Nanobody substitutions against a LytTR-type domain

The target was an HTH LytTR-type domain-containing protein from Flavobacteriaceae. Its site spanned helices, strands and loops, mixing leucines and a tryptophan with charged and polar residues.

Target sequence: MTISGKNKSETLKIFESDFVFAKAQQNYVDVYYKTEIGIEQKTFRNTLSNIMKQLPKAWQVHRSYLVNLDYLTSLEGNARKRFMRISETEETIPISQVYYEALHKRLSN

Starting nanobody sequence: QVQLVESGGGLVQAGGSLRLSCAASGYIGNVALFGWFRQAPGKEREGVAAMFRASGVALYADSVKGRFTISRDKGKNTVYLQMDSLKPEDTATYYCAALTVYNGNISADHWGQGTQVTVSS

In silico complex, binder last:
């Protein structure tokens, strides 16, 4: 798959399975992906919503985070603060209450 | 496409146990979670337990926490629901489902035919 920003030179071509997670910061999205030498990161001038449309395996867990659930290792925290640990990185990924409740509603419906 | 076949339902007395199996076949690469759902007559279908396909992380409805356990075999193609301390209110048709991610959302797109669980008092 190909991920692009507003600038033509901001492109990344990876397999769907190589996507790990994405993090939005202001007007930029940092996309983390697996390579033969480990985890690499490329920054795109774009919105998280537009990047999400280019990532078939991305699940939005927070207003600023997309995660590939194939890399999930644990769900941690309590009712007030929940987060994910994912493989290939030490970074924890927050889960907002809105997205956590949406998952629970699907289990209850 | 993934295909799901449930088994293991039956009649059991209150306080008893049953173990349901869900055999998955076909393409599972786009499946994010496997889930167990149940539906009693005259009620809406409800989620019981789910497991993330890749990691094995489990989620449970409050009504079954501590009594039910979702698990899988090492090949990750069969998902189980161990149901302990069964109550008459657990009587339902139990369904296995495959939940996929599309455009940032999770939906239950593939269902088994269901297996009946009846808990007598």
């Amino acid at each position: 798959m190909t991920i692009s920003g507003k600038n033509k030179s901001e492109t990344l071509k990876i397999f769907e399975s190589d996507f790990v997670f994405a993090k939005a910061q202001q007007n930029y999205v940092d996309v983390y992906y697996k390579t033969e030498i480990g985890i690499e990161q490329k920054t795109f001038r774009n919105t998280l919503s537009n990047i999400m449309k280019q990532l078939p395996k991305a699940w939005q867990v927070h207003r600023s985070y997309l995660v590939n659930l194939d890399y999930l290792t644990s769900l941690e925290g309590n009712a007030r603060k929940r987060f994910m640990r994912i493989s290939e990185t030490e970074e924890t990924i927050p889960i907002s209450q809105v997205y956590y409740e949406a998952l629970h509603k699907r289990l209850s419906n | 496409q993934v295909q799901l076949v449930e088994s293991g339902g039956g009649l059991v007395q209150a306080g008893g146990s049953l173990r349901l199996s869900c055999a998955a076949s076909g393409y599972i690469g786009n499946v994010a979670l496997f889930g167990w759902f149940r539906q009693a007559p005259g009620k809406e279908r409800e989620g019981v337990a789910a497991m993330f396909r890749a990691s094995g992380v489990a989620l449970y409805a409050d009504s079954v926490k501590g009594r039910f356990t979702i698990s899988r075999d090492k090949g990750k193609n069969t998902v189980y629901l161990q149901m302990d301390s069964l109550k008459p209110e657990d009587t339902a048709t139990y369904y296995c489902a495959a939940l996929t991610v599309y455009n940032g959302n999770i939906s239950a797109d593939h269902w088994g035919q269901g297996t009946q669980v009846t808990v007598s008092s």

Every structure and outcome here came from computational prediction, and none from an assay.

At the start, the binder's CDR2 loop laid F52, V57 and L59 across target L69, L72, L75, L103 and L107, and its R53 formed a salt bridge with target D70. In CDR3, binder V101 and I106 rested against target W59, and G104 made a backbone hydrogen bond with target A58. Each candidate was built by substitution in the best design so far and compared with it.

N103Y was predicted to strengthen binding and was kept. The asparagine in CDR3 had only grazed target M52 and K53. The tyrosine lay along target K53, Q54, L55 and P56, with a backbone-to-backbone hydrogen bond to P56. Its broad ring probably covered this stretch well enough to outweigh a lost backbone hydrogen bond between framework G47 and target L107.

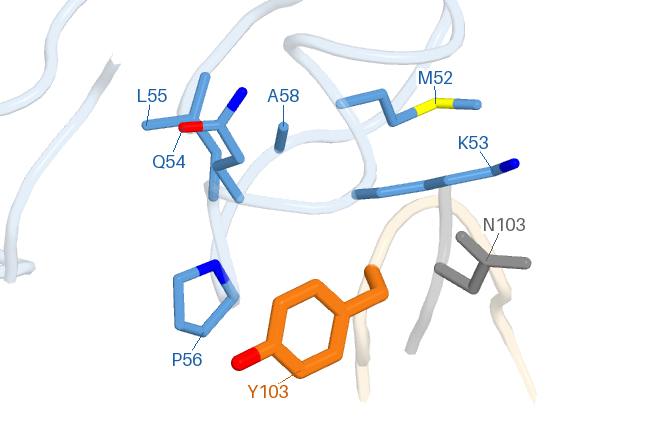
N103Y beside target M52 to P56, with the old side chain in gray, the new one in orange and target residues in blue. In every panel, a dashed line is a polar contact in that particular model; the text follows the consensus of the predictions, so the two can differ.

G29R with Y103T came out behind in the prediction and was dropped. G29 in CDR1 had lightly touched target K57, and neither new residue could be placed reliably. Threonine may have been too short to replace the ring, or arginine may have been repelled by that lysine.

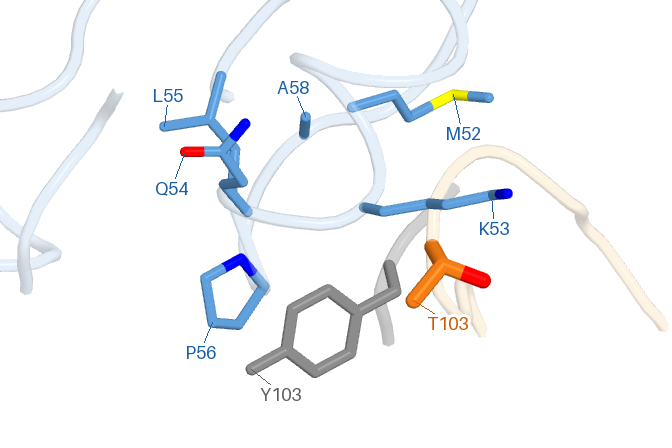
Y103T beside target M52 to P56 and A58.

L59M with I106E was predicted to bind far worse and was rejected. Binder L59 had contacted target L103, and binder I106 had leaned on target W59. The candidate had no dependable pose. A charged glutamate would plausibly suit the tryptophan poorly, though the methionine could also have contributed.

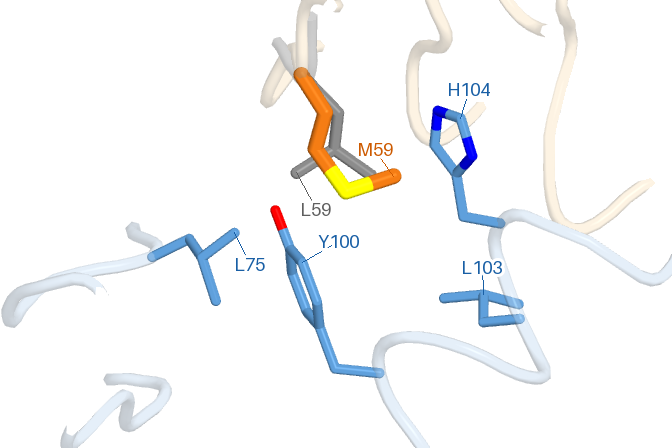
L59M among target L75, Y100, L103 and H104.

A108N was predicted to be harmless but no real help, and was not kept. The CDR3 alanine had no stable contact, whereas asparagine hydrogen-bonded to the backbone of target R106, and binder G47 regained its bond to target L107. Such bonds may have gained little because they replaced bonds to water.

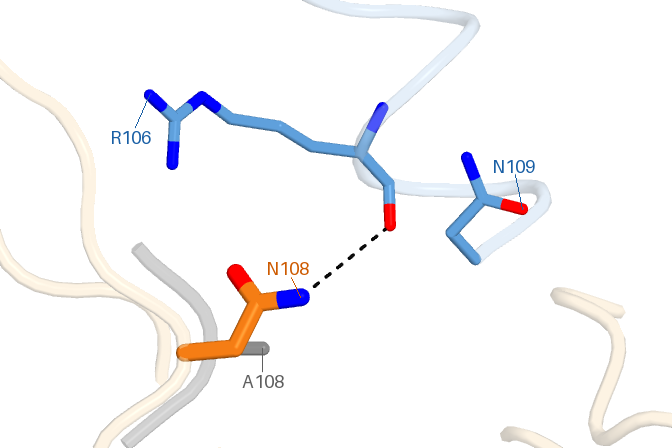
A108N near target R106 and N109.

A50V with G104V was predicted to weaken binding sharply, and both were discarded. A50 in CDR2 had sat against target L107, and G104 in CDR3 had bonded to the backbone of target A58. The new arrangement was uncertain, but a branched valine could have crowded either close approach.

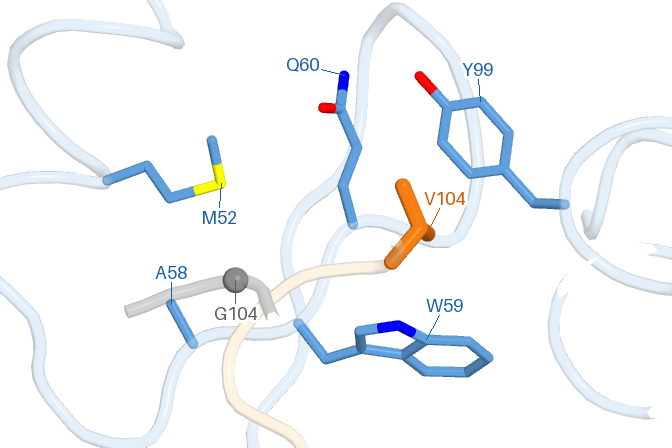
G104V laid onto the earlier design's pose, near target M52, A58, W59 and Q60.

A54P fell far behind in the prediction, so alanine stayed. This CDR2 residue had rested on target D70, and the proline version could not be positioned with confidence. Proline restricts the backbone and lacks an amide hydrogen, so it may have distorted the loop.

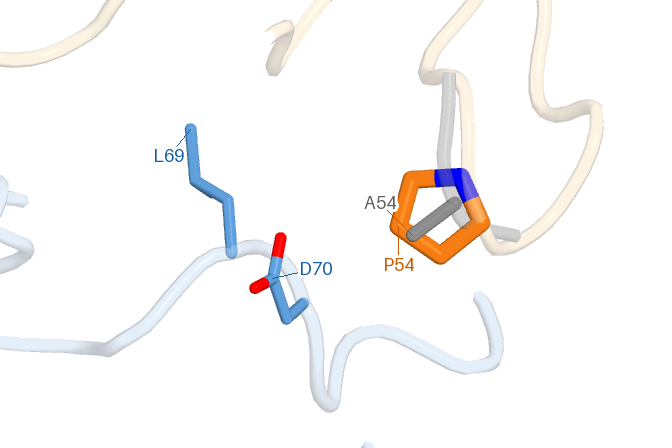
A54P next to target L69 and D70.

L33F with Y102H was predicted to diminish binding and was set aside. L33 in CDR1 had only brushed target L69, as Y102 in CDR3 had target P56. With such slight old contacts and no trustworthy new pose, the loss went unexplained.

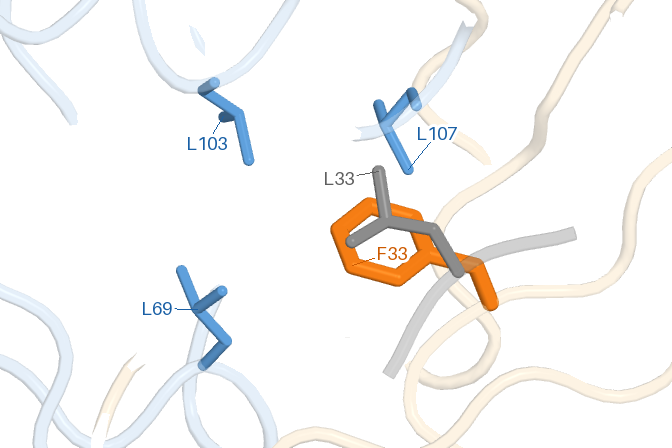
L33F with target L69, L103 and L107.

S107Y left predicted binding about the same and was not adopted. Neither residue at this CDR3 position held a contact with the target, so the added ring apparently had nothing to lie against.

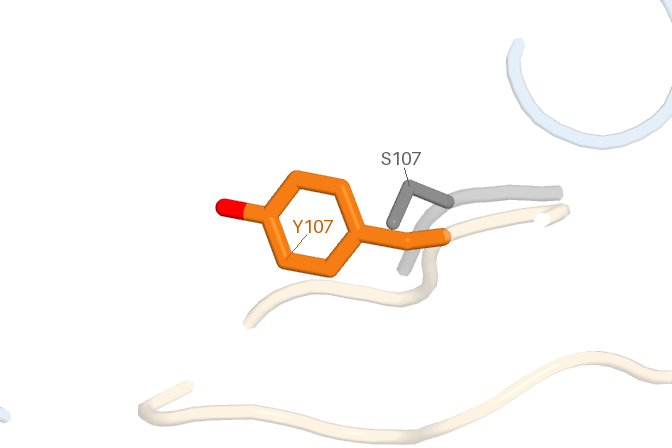
S107Y, with no target residue near enough to draw.

Y102W came out level in the prediction, and tyrosine remained. Tryptophan settled against target P56, which tyrosine had scarcely reached, but the fuller contact brought no evident benefit.

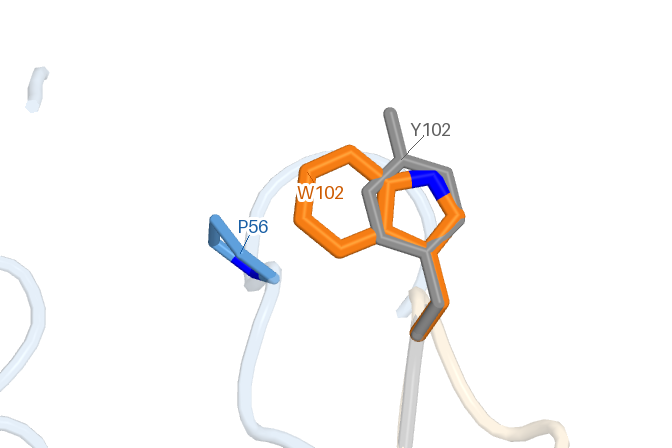
Y102W beside target P56.

Y103E was predicted to be harmful and was dropped. The tyrosine's contacts along target K53 to P56 gave way to an uncertain pose. Although target K53 offered an opposite charge, this stretch seemed to prefer a ring to a carboxylate.

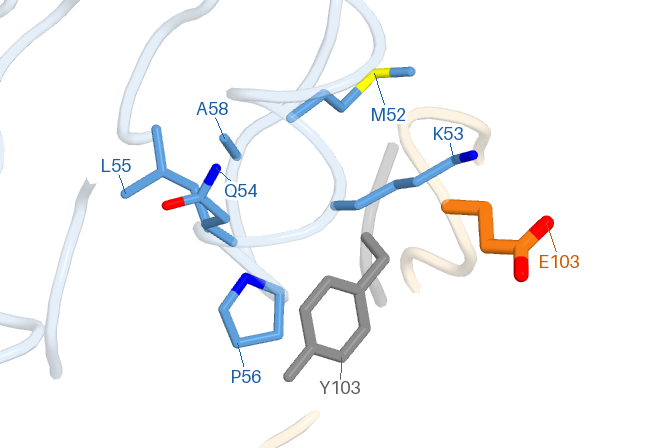
Y103E alongside target M52 to P56 and A58.

A32L with V101L was predicted to boost binding and became the best design so far. In CDR1, L32 reached target L69, where alanine had made no lasting contact. In CDR3, V101 had by now been resting on target K57 alone, and leucine also met target W59. The longer nonpolar side chains probably filled space, though their shares could not be separated. The gain came despite losing binder A50's contact with target L107, and both the R53 salt bridge and the A54 contact with target D70.

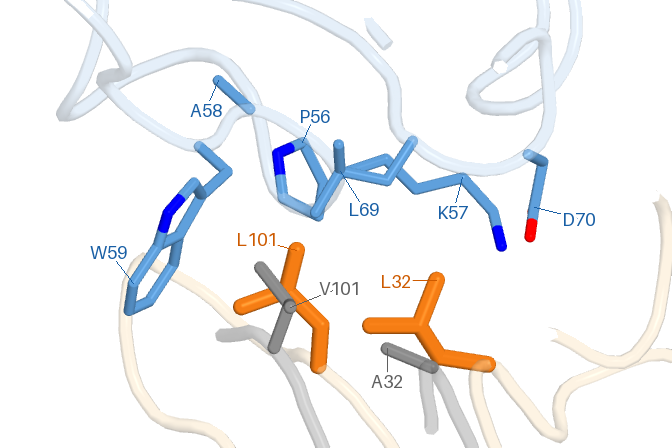
V101L and A32L near target K57, W59, L69 and D70.

R53L with G104N was predicted to bind worse and was not retained. Binder R53 had still grazed target D70, while leucine held no contact. Binder G104 had been hydrogen-bonded through its backbone to target R106. Asparagine instead pressed against target M52 and W59 and bonded to the backbone at target A58 and Q60. These added contacts did not explain the decline, which might reflect the loss of arginine's charge or glycine's flexibility.

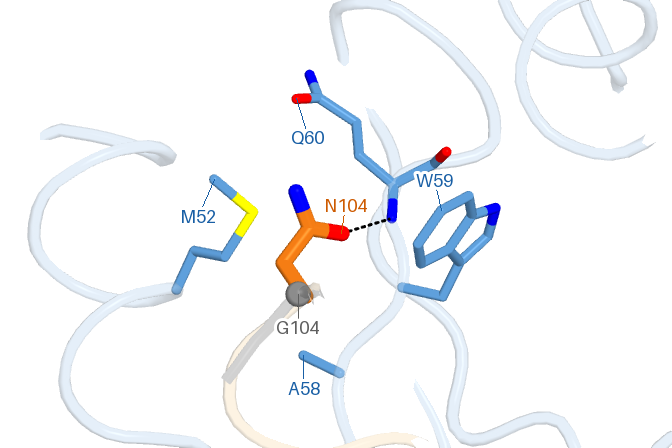
G104N among target M52, A58, W59 and Q60.

Y103L was predicted to weaken binding greatly, so tyrosine was retained. No reliable pose replaced its fit along target K53 to P56. Hydrophobicity alone seemed insufficient here, suggesting a role for the flat ring, its hydroxyl or both.

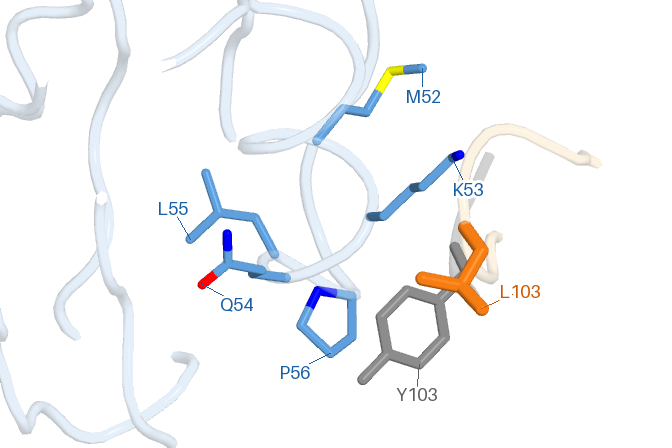
Y103L next to target M52 to P56.

L32N with S55E came out far behind in the prediction and was rejected. Binder L32 had lain against target L69, and S55 in CDR2 had skimmed target L72 and T73. The new contacts could not be established, but either an amide or a charge may have been poorly suited to these leucines.

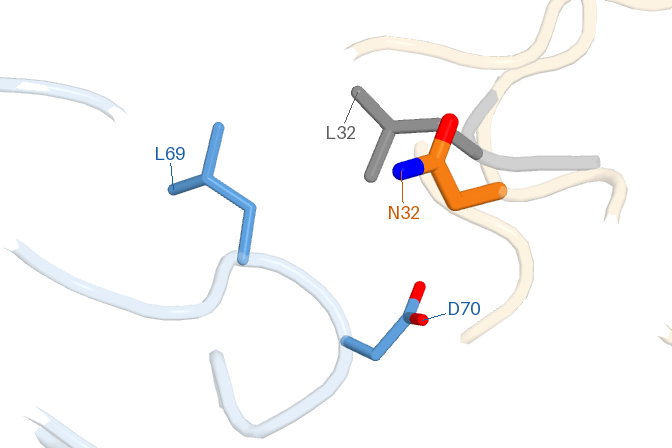
L32N laid onto the earlier design's pose, beside target L69 and D70.

N30D was predicted to be helpful and was carried forward. Neither residue at this CDR1 position contacted the target consistently, and binder L33 lost its packing against target L107. The contacts did not account for the gain, though longer-range electrostatics or a shift in loop shape might.

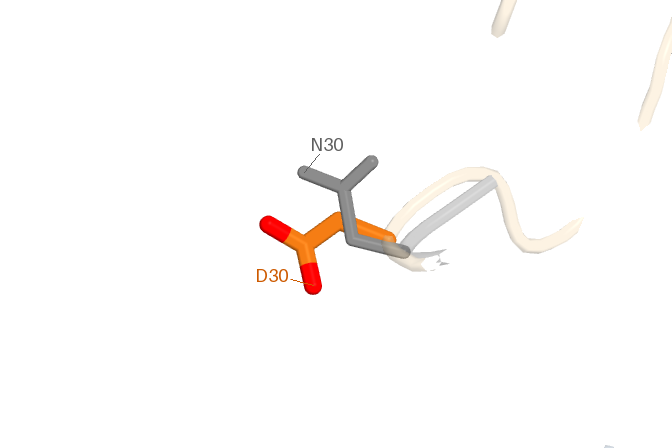
N30D, with no target residue within drawing range.

L33A, A54R and Y102S together were predicted to bind better, and all were kept. Binder position 33 still only brushed target L107, and S102 loosened the tyrosine's contact with target P56. R54 lay against target D70, as alanine had again been doing, and brought a complementary charge without an identified salt bridge. Elsewhere, binder F52 and L99 gained contact with target L107, and the backbone of framework Y60 hydrogen-bonded to target H104. The smaller side chains may have let the binder resettle, but no single substitution could be credited.

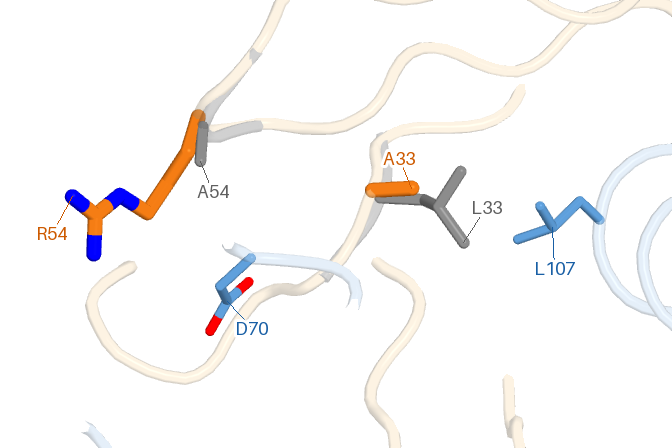
A54R and L33A with target D70 and L107.

L101Y, S102I and G104F together were predicted to diminish binding severely and were discarded. In CDR3, L101 had fitted against target K57 and W59, S102 had grazed target P56, and G104 had lightly touched target A58, W59 and R106. No credible pose emerged, perhaps because the added bulk kept the loop from seating.

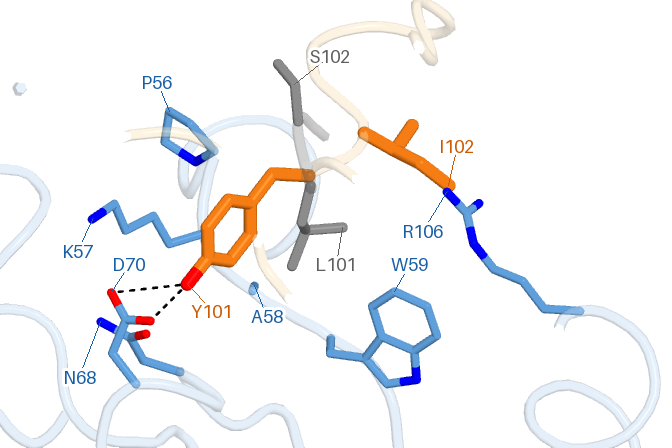
L101Y and S102I near target P56, K57, A58 and W59.

The best design overall carried N30D, A32L, L33A, A54R, V101L, Y102S and N103Y. It was predicted to bind far better than the start, with moderate confidence in its modelled interface.

Final sequence: QVQLVESGGGLVQAGGSLRLSCAASGYIGDVLAFGWFRQAPGKEREGVAAMFRRSGVALYADSVKGRFTISRDKGKNTVYLQMDSLKPEDTATYYCAALTLSYGNISADHWGQGTQVTVSS

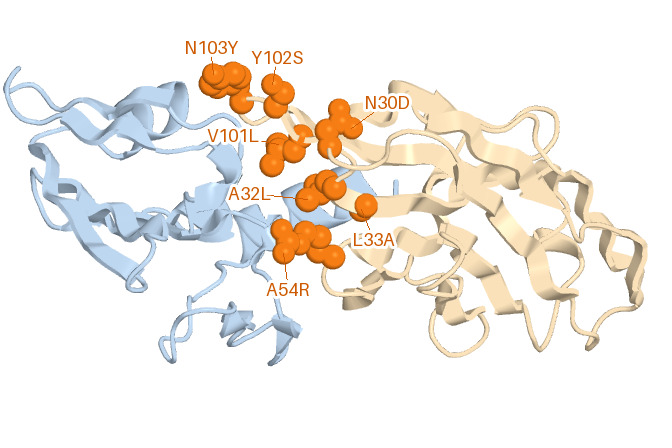
The final complex, with the target in pale blue, the binder in pale orange and side chains that differ from the start as orange spheres.

Against this target, the predictions most clearly favored tyrosine at binder position 103, lying along target K53, L55 and P56 with a backbone hydrogen bond to P56. They also favored aliphatic side chains at binder 101 and 106 around target W59, and nonpolar cover from binder L32, F52, V57 and L99 over target L69, L72, L75 and L107. That support came from combined substitutions or from contacts alone. Binder L59 and the Y60 backbone held target H104, arginine was accepted at binder 54 beside target D70, and aspartate was favored at binder 30 without a steady contact.

The predictions argued against proline at binder 54 and against glutamate or leucine in place of Y103. More tentatively, since other substitutions came with them, they disfavored polar replacements at binder 32 and 106 and side chains larger than glycine at 104. A larger ring at binder 102 or an extra hydrogen bond from 108 did not by itself improve predicted binding.